Scientist: The target is a PilZ domain-containing protein from Jeotgalibacillus: MRYNRNEAFRFAFKEPLHARFSIYEVNGKEVETTEGEIQLMDLSPSGAKTYTELNIPYTANNSVKITIHFQLNESTYNFKGKIVWKKVWSDGFMYGVSFLVNEDMQQEIVKQLKIHVKSLKN

The starting design is a 68-residue minibinder: QKNKKLKLDQAKYSPESAKLRKKIVKELIEKYKDKLSKEDIEQIKILGQILGGDKKRIEGLVMYFVNQ

This is the structural model for those sequences.
Amino acid sequence: MRYNRNEAFRFAFKEPLHARFSIYEVNGKEVETTEGEIQLMDLSPSGAKTYTELNIPYTANNSVKITIHFQLNESTYNFKGKIVWKKVWSDGFMYGVSFLVNEDMQQEIVKQLKIHVKSLKN
Amino acid sequence: QKNKKLKLDQAKYSPESAKLRKKIVKELIEKYKDKLSKEDIEQIKILGQILGGDKKRIEGLVMYFVNQ
């Protein structure tokens, strides 16, 4: 039996992780956008809490899928995700993003978060 | 034409620009009504929310769908 975690490993960054995103699908219809800037406030194997000044048009009635491009340690990632909540905050918005990645990639993120945490303790 | 990406606007959200944007979007949808499907119009209204009140950027959004 593989090790199971009852709660996702979630790491809140002291300084938000700078990333970029694009929108690839709205309400099931494909779109192609350029990249916008977005900050990762926290990261887990299954998703992230993010912030941008851009008003992504998520609502309970609008499905929005994005690609997030970010670097963690020496590795870069380009994840598809679905916005699952939106909140007005500061001069912009926070968004919850649920990643559309398989279990192997989730374990990769766990590994990289553990490496990142160790690097901060030196 | 067909491979052109929709540019994400770097303009910050504001309630004042949102009202202006809605007016401009409505006018442009009416102007290009013959070239837009019902689904295109819905997408324009949704995606327009990410843009500021910049008329050129809103025109770019509408033309993205007109030229699909």

Where do they meet?

Colleague: Every structure and binding outcome here is computed, with nothing measured. The binder's N-terminal loop runs along target E32, T33 and T34, pairing backbone to backbone, and reaches F21, E53, N55 and F93. Its second helix lies against target V26, K29, L54 through P57, and N62. Its third helix hydrogen-bonds to the target's E32 backbone through Y64.

Scientist: In the second helix, binder I46 packs against target P57 and N62, and L47 against V26. Rate I to H at position 46 with L to Y at position 47 as positive, negative or null for affinity.

Colleague: Strongly negative, most likely. No reliable complex is predicted. Polar rings may fit poorly where aliphatic side chains sat, though either mutation could be responsible.

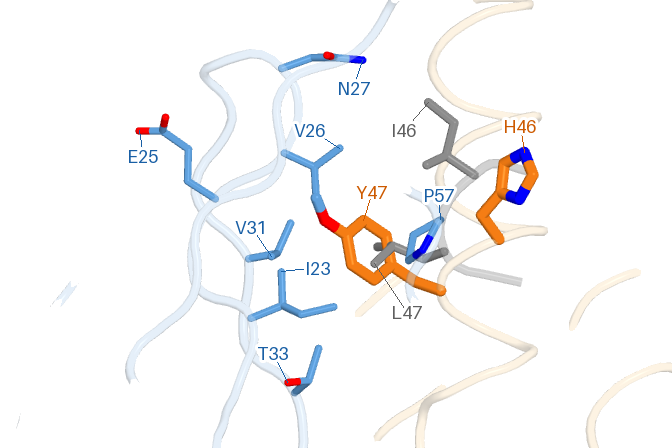
I to H at 46 and L to Y at 47 near target V26, V31 and P57, with old side chains gray, new ones orange and target residues blue. In every panel, a dashed line is a polar contact in that particular model; the discussion ignores those that don't recur across predictions.

Scientist: Binder Q43 touches target V26 and K29 and hydrogen-bonds to the V26 backbone, while K45 has no steady contact. With Q to L at position 43 and K to E at position 45, is binding tightened or loosened?

Colleague: Tightened, by the prediction, so this variant becomes the parent sequence. L43 gives up the hydrogen bond but keeps the packing, E45 stays off the target, and binder Y13 loses target F93. Leucine plausibly suits valine and lysine's hydrocarbon stem, but the two mutations share the credit.

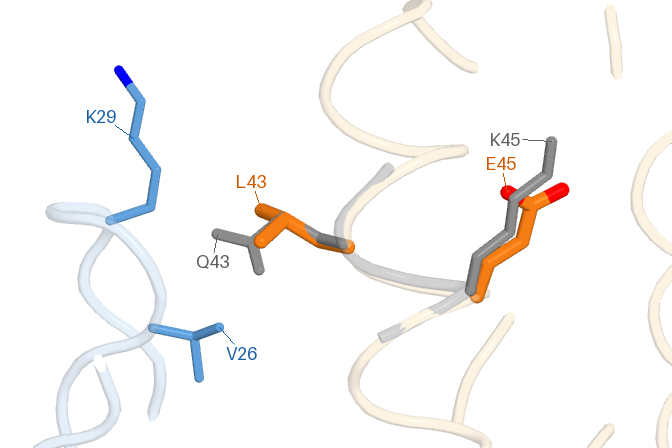
Q to L at 43 and K to E at 45, with target V26 and K29.

Scientist: Binder Y13 now grazes target N55, and I50 packs against L54, N55 and I56. Does Y to F at position 13 with I to Y at position 50 make a better binder?

Colleague: No, a far worse one is predicted, with no convincing placement on the target. Tyrosine may be too large or polar for position 50, though the change at 13 could also matter.

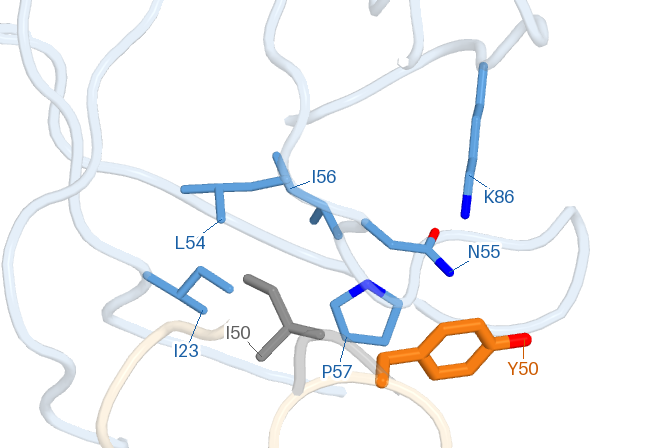
I to Y at 50 near target I23, L54, N55 and I56.

Scientist: I only have budget for variants that improve binding. Binder K7 brushes target T34. Does K to H at position 7 qualify?

Colleague: It doesn't; predicted binding is about flat, and K7 stays. Histidine rests against T34, apparently adding little.

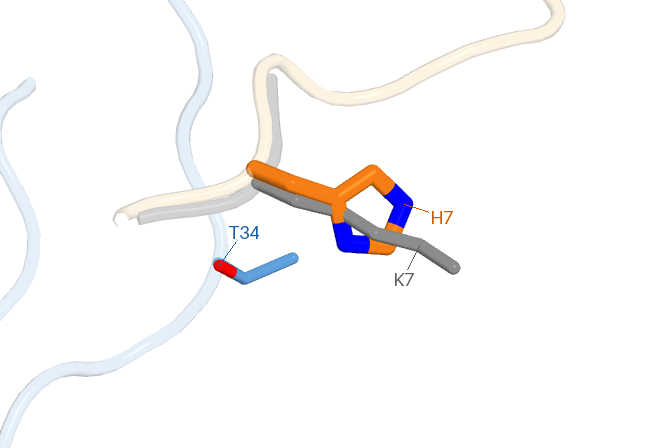
K to H at 7 beside target T34.

Scientist: Binder L8 packs against target F21, T33 and T34, with a backbone hydrogen bond to T34, and Y64 bonds to the E32 backbone. Should L to F at position 8 with Y to L at position 64 keep, gain or lose binding?

Colleague: It is likely to lose binding. F8 retains only T33, L64 has no steady contact, and binder I50 slides from target L54 through I56 toward P57. The ring may fit poorly, and leucine cannot replace tyrosine's hydrogen bond.

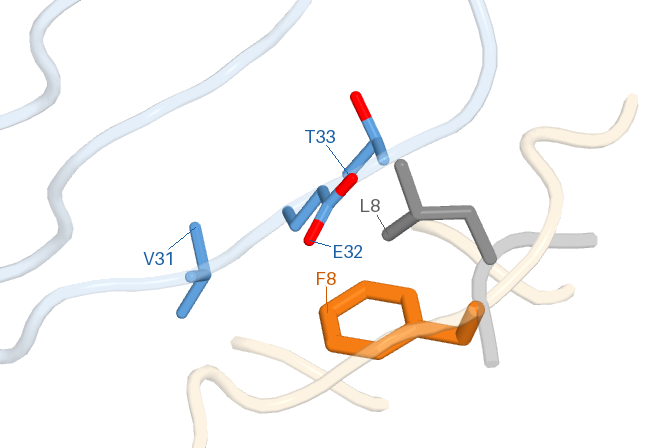
L to F at 8 near target V31, E32 and T33, with the old binder laid onto the new pose.

Scientist: Binder L8 lies against target F21, T33 and T34, and I50 against L54 through I56. Rate L to Q at position 8 with I to Q at position 50.

Colleague: Very negative, most likely, with no dependable pose. Both mutations put polar amides where hydrocarbon packed, which probably makes burial costly.

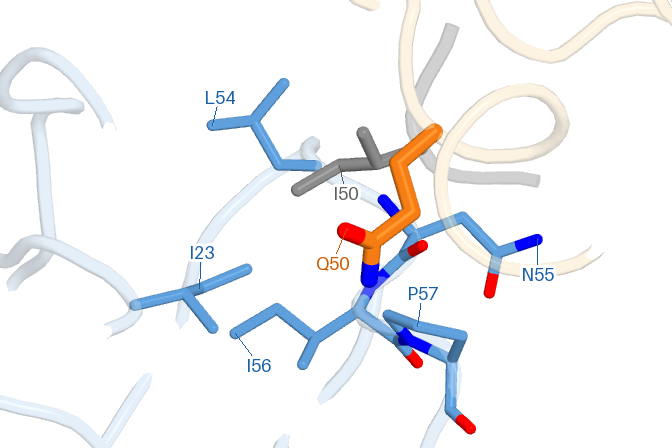
I to Q at 50 near target I23, L54 and I56, with the variant laid onto the parent's pose.

Scientist: Binder D9 just reaches target L54. Does D to E at position 9 tighten or loosen binding?

Colleague: It loosens it, by the look of the prediction. E9 finds no steady partner, while binder L47 loses target V26 and I50 trades L54 for P57. Why so small a change disturbs the helix is unclear.

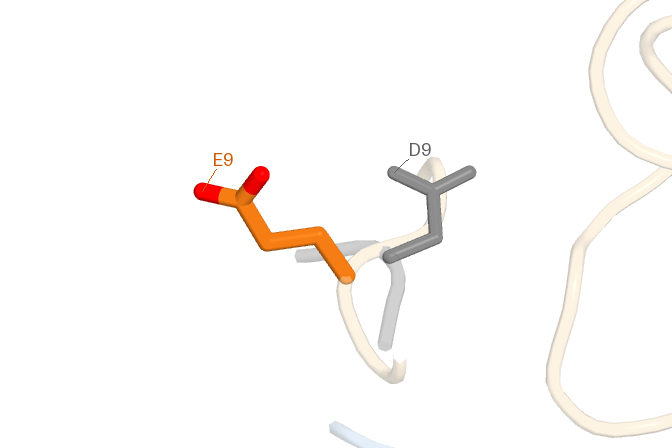
D to E at 9, with no target residue close enough to draw.

Scientist: Binder Q49 packs against target P57 and has a backbone hydrogen bond with N55. Does Q to H at position 49 improve the binder?

Colleague: No, it is predicted to be worse. H49 only skims N55, and binder L47 and I50 lose target V26 and L54 respectively. Glutamine's flexible reach may suit this spot better than a ring.

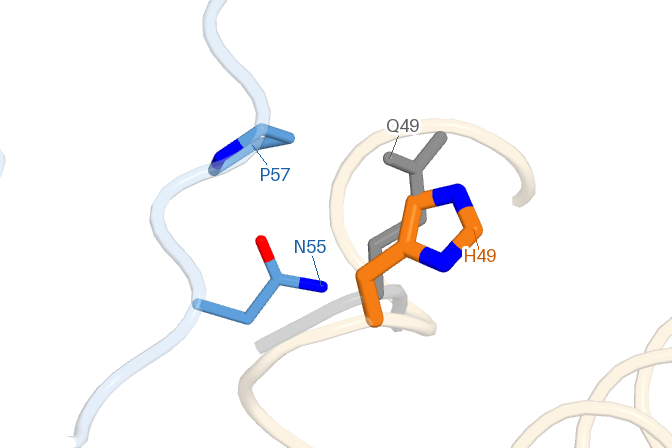
Q to H at 49 beside target N55 and P57.

Scientist: Binder L8 sits on target F21, T33 and T34, and L47 on V26. Does L to E at position 8 with L to F at position 47 earn a place in my budget?

Colleague: It doesn't; predicted binding drops sharply, and no credible complex forms. A charge against F21 could be costly. Both aromatic replacements at 47 also fare badly, though neither comes alone.

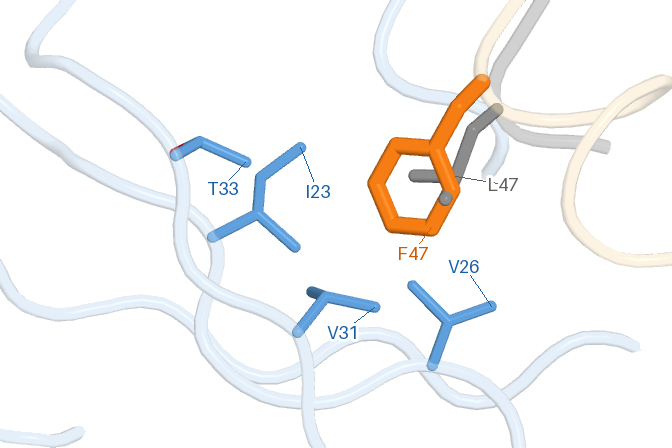
L to F at 47 near target I23, V26 and V31, with the variant laid onto the parent's pose.

Scientist: Binder F65, in the third helix, makes only glancing contact with target V31. Would F to L at position 65 keep, gain or lose binding?

Colleague: It would likely lose a great deal, as the pose becomes uncertain. That faint contact hardly explains it; perhaps F65 supports the binder's own fold.

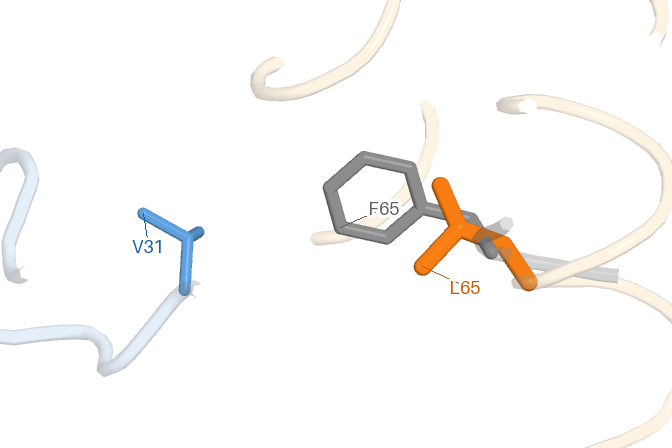
F to L at 65 near target V31, with the variant laid onto the parent's pose.

Scientist: Binder L6 pairs its backbone with target E32 and T34 and packs against T33. Rate L to E at position 6.

Colleague: Strongly negative, most likely, with no trustworthy pose. Glutamate could make the same backbone bonds, so lost hydrophobic packing or repulsion from target E32 and E53 seems the likelier cause.

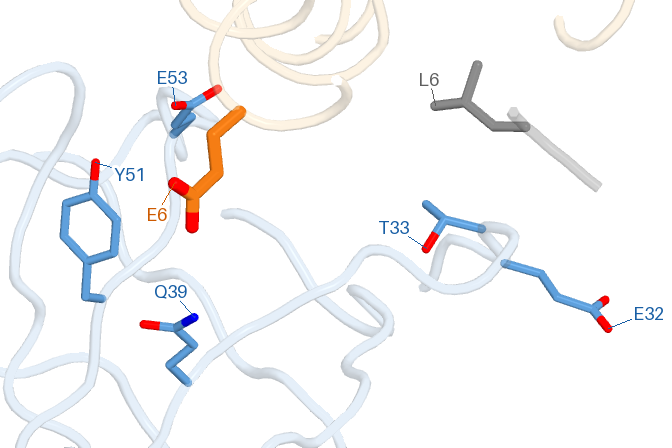
L to E at 6 near target E32, T33 and E53, with the variant laid onto the parent's pose.

Scientist: Binder Y13 grazes target N55, and Q49 engages N55 and P57. With Y to Q at position 13 and Q to N at position 49, is binding tighter or looser?

Colleague: Looser, as modelled. Q13 still grazes N55, but N49 has no steady contact, and binder L8, L47 and I50 each lose some packing. Asparagine may be too short, although its effect isn't isolated.

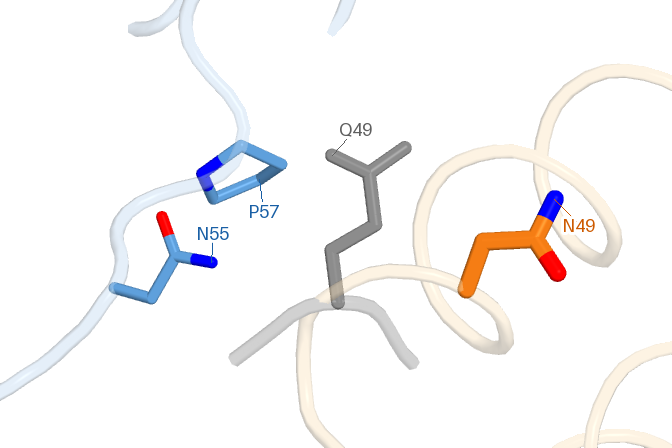
Q to N at 49 beside target N55 and P57.

Scientist: Back to binder D9, which lightly touches target L54. Does D to P at position 9 make a better binder?

Colleague: Yes, a far better one is predicted, and it becomes the parent sequence. P9 only brushes target T34, but the pose shifts. Binder L8 gains packing on V31 and backbone pairing with E32, K7 meets E32, and L6 lets go of T33 and T34. Proline probably stiffens the loop in a favorable register, which neither aspartate nor glutamate would do.

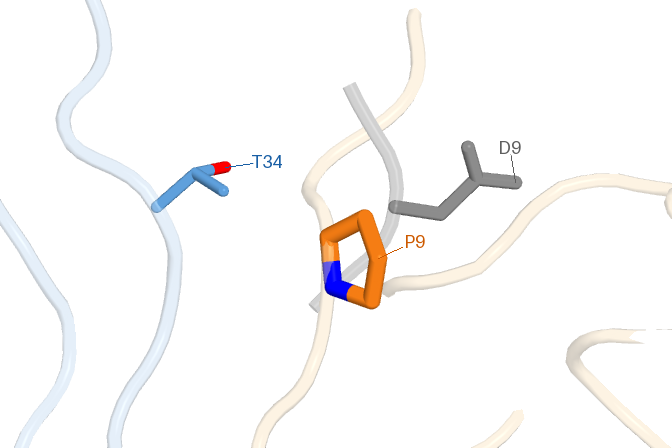
D to P at 9 near target T34, with the old binder laid onto the new pose.

Scientist: Binder K12 now forms a salt bridge with target E53, and Y64 packs against and hydrogen-bonds to K29. Do K to Q at position 12 and Y to V at position 64 qualify for the budget?

Colleague: They don't; computed binding falls steeply and the binder sits differently. Q12 merely grazes target E35 and E37, while V64 keeps only the K29 packing. Losing both polar anchors is a plausible cause.

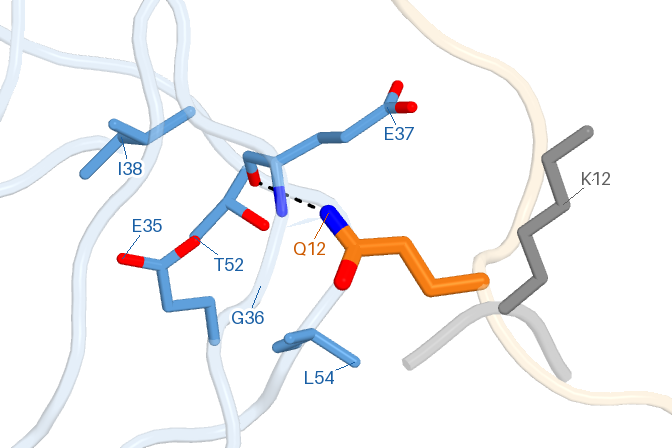
K to Q at 12 near target E35 and E37, with the old binder laid onto the new pose.

Scientist: Binder K5 has a salt bridge with target E30. L8 packs against V31 and T33 and pairs with the E32 and T34 backbone. Is K to R at position 5 with L to M at position 8 expected to keep, gain or lose binding?

Colleague: It is expected to lose heavily. R5 bridges to target E32 instead, M8 moves onto F21, T33 and E35, and binder Q10 loses F21 and its hydrogen bond to T33. The loop seems to slip back toward its earlier register, through either mutation or both.

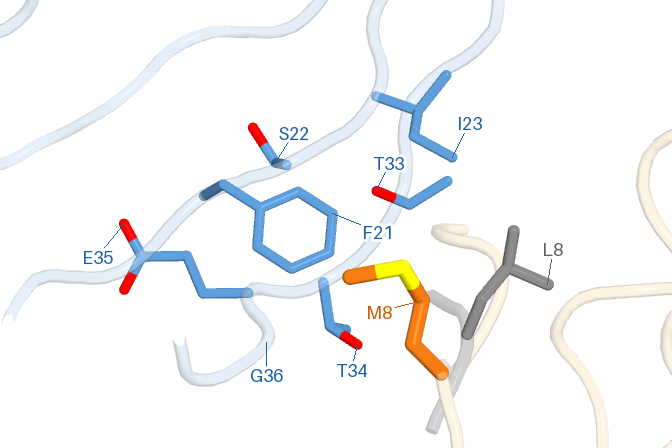
L to M at 8 near target F21, T33 and E35, with the old binder laid onto the new pose.

Scientist: Binder R21, in the first helix, has no steady target contact, and I46 touches target P57. Rate R to Q at position 21 with I to L at position 46.

Colleague: Positive, most likely, and both join the parent sequence. L46 spans target V26, P57 and N62, though binder Q49 loses its bond with N55. Leucine's shape may fill this patch better while staying nonpolar, unlike the earlier histidine. Q21 stays off the target but could contribute indirectly.

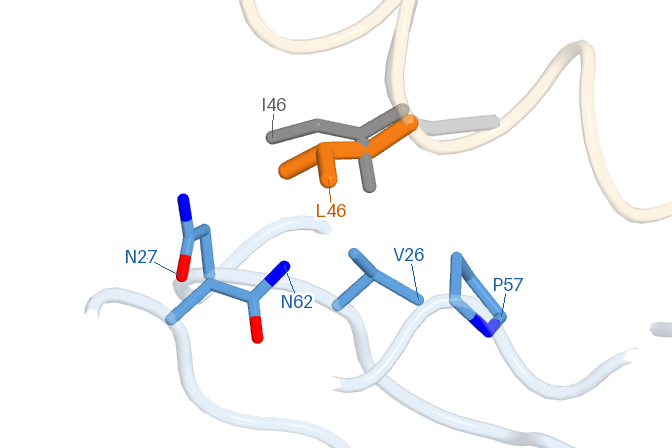
I to L at 46 among target V26, P57 and N62.

Scientist: Binder Q10 packs against target F21, T33 and L54 and hydrogen-bonds to T33 and T34. Does Q to L at position 10 tighten or loosen binding?

Colleague: The prediction has it loosened. L10 keeps the packing and its backbone bond to T34, but the side-chain hydrogen bonds go. That suggests the amide is useful even among hydrophobic neighbors.

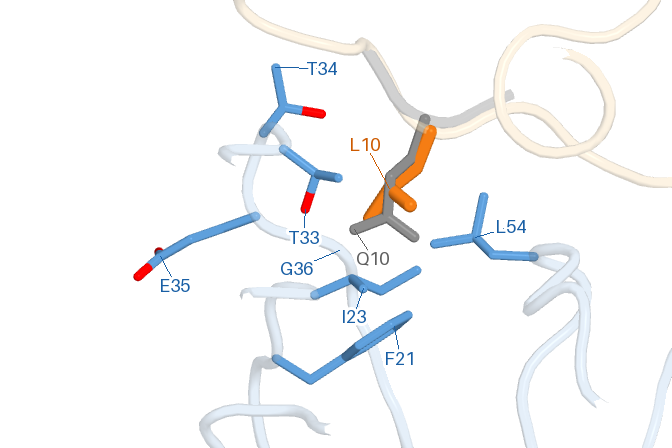
Q to L at 10 near target F21, T33, T34 and L54.

Scientist: Binder L6 packs against target V31 and pairs with the E32 backbone, and L43 rests on K29. Does L to A at position 6 with L to I at position 43 make a better binder?

Colleague: No, a worse one is predicted. A6 scarcely reaches target E32. I43 touches V26 and K29, but binder L8 loses V31 and Y64 loses K29. Alanine may be too small to seat the loop, though isoleucine could share the blame.

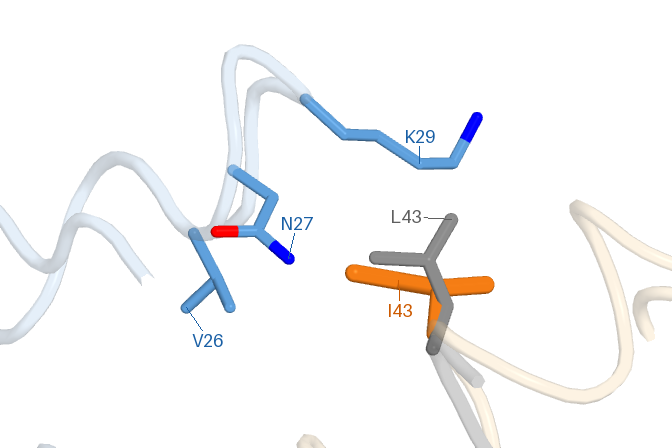
L to I at 43 beside target V26 and K29.

Scientist: Which design comes out best overall?

Colleague: The one carrying P9, Q21, L43, E45 and L46, predicted to bind far better than the start, with a confidently modelled interface: QKNKKLKLPQAKYSPESAKLQKKIVKELIEKYKDKLSKEDIELIELLGQILGGDKKRIEGLVMYFVNQ

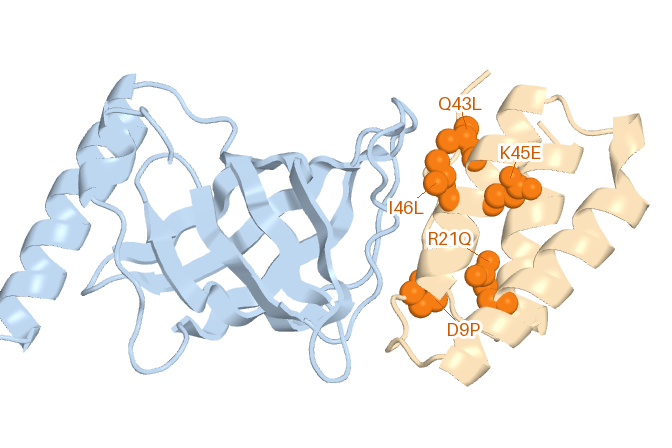
The whole final complex, with the target pale blue, the binder pale orange and side chains that differ from the start as orange spheres.

Scientist: What does this target want from a binder?

Colleague: The predictions favor a loop paired with the backbone of target E32 and T34, with binder leucines at 6 and 8 covering V31, proline at 9, and glutamine at 10 bonding to T33 and T34. Binder lysines at 5 and 12 meet target E30 and E53, and Y13 lies against N55 and F93.

On the helices, they favor aliphatic side chains at binder 43, 46, 47 and 50, facing target I23, V26, K29, V31 and P57. They also favor keeping binder Q49 against P57, Y64 against K29, and F65.

They argue against glutamate at binder 6 or 9 and leucine at 10. With less certainty, since those mutations come in pairs, they disfavor replacing L8, removing the polar groups at 12 and 64, or putting rings or polar groups at 46, 47 and 50.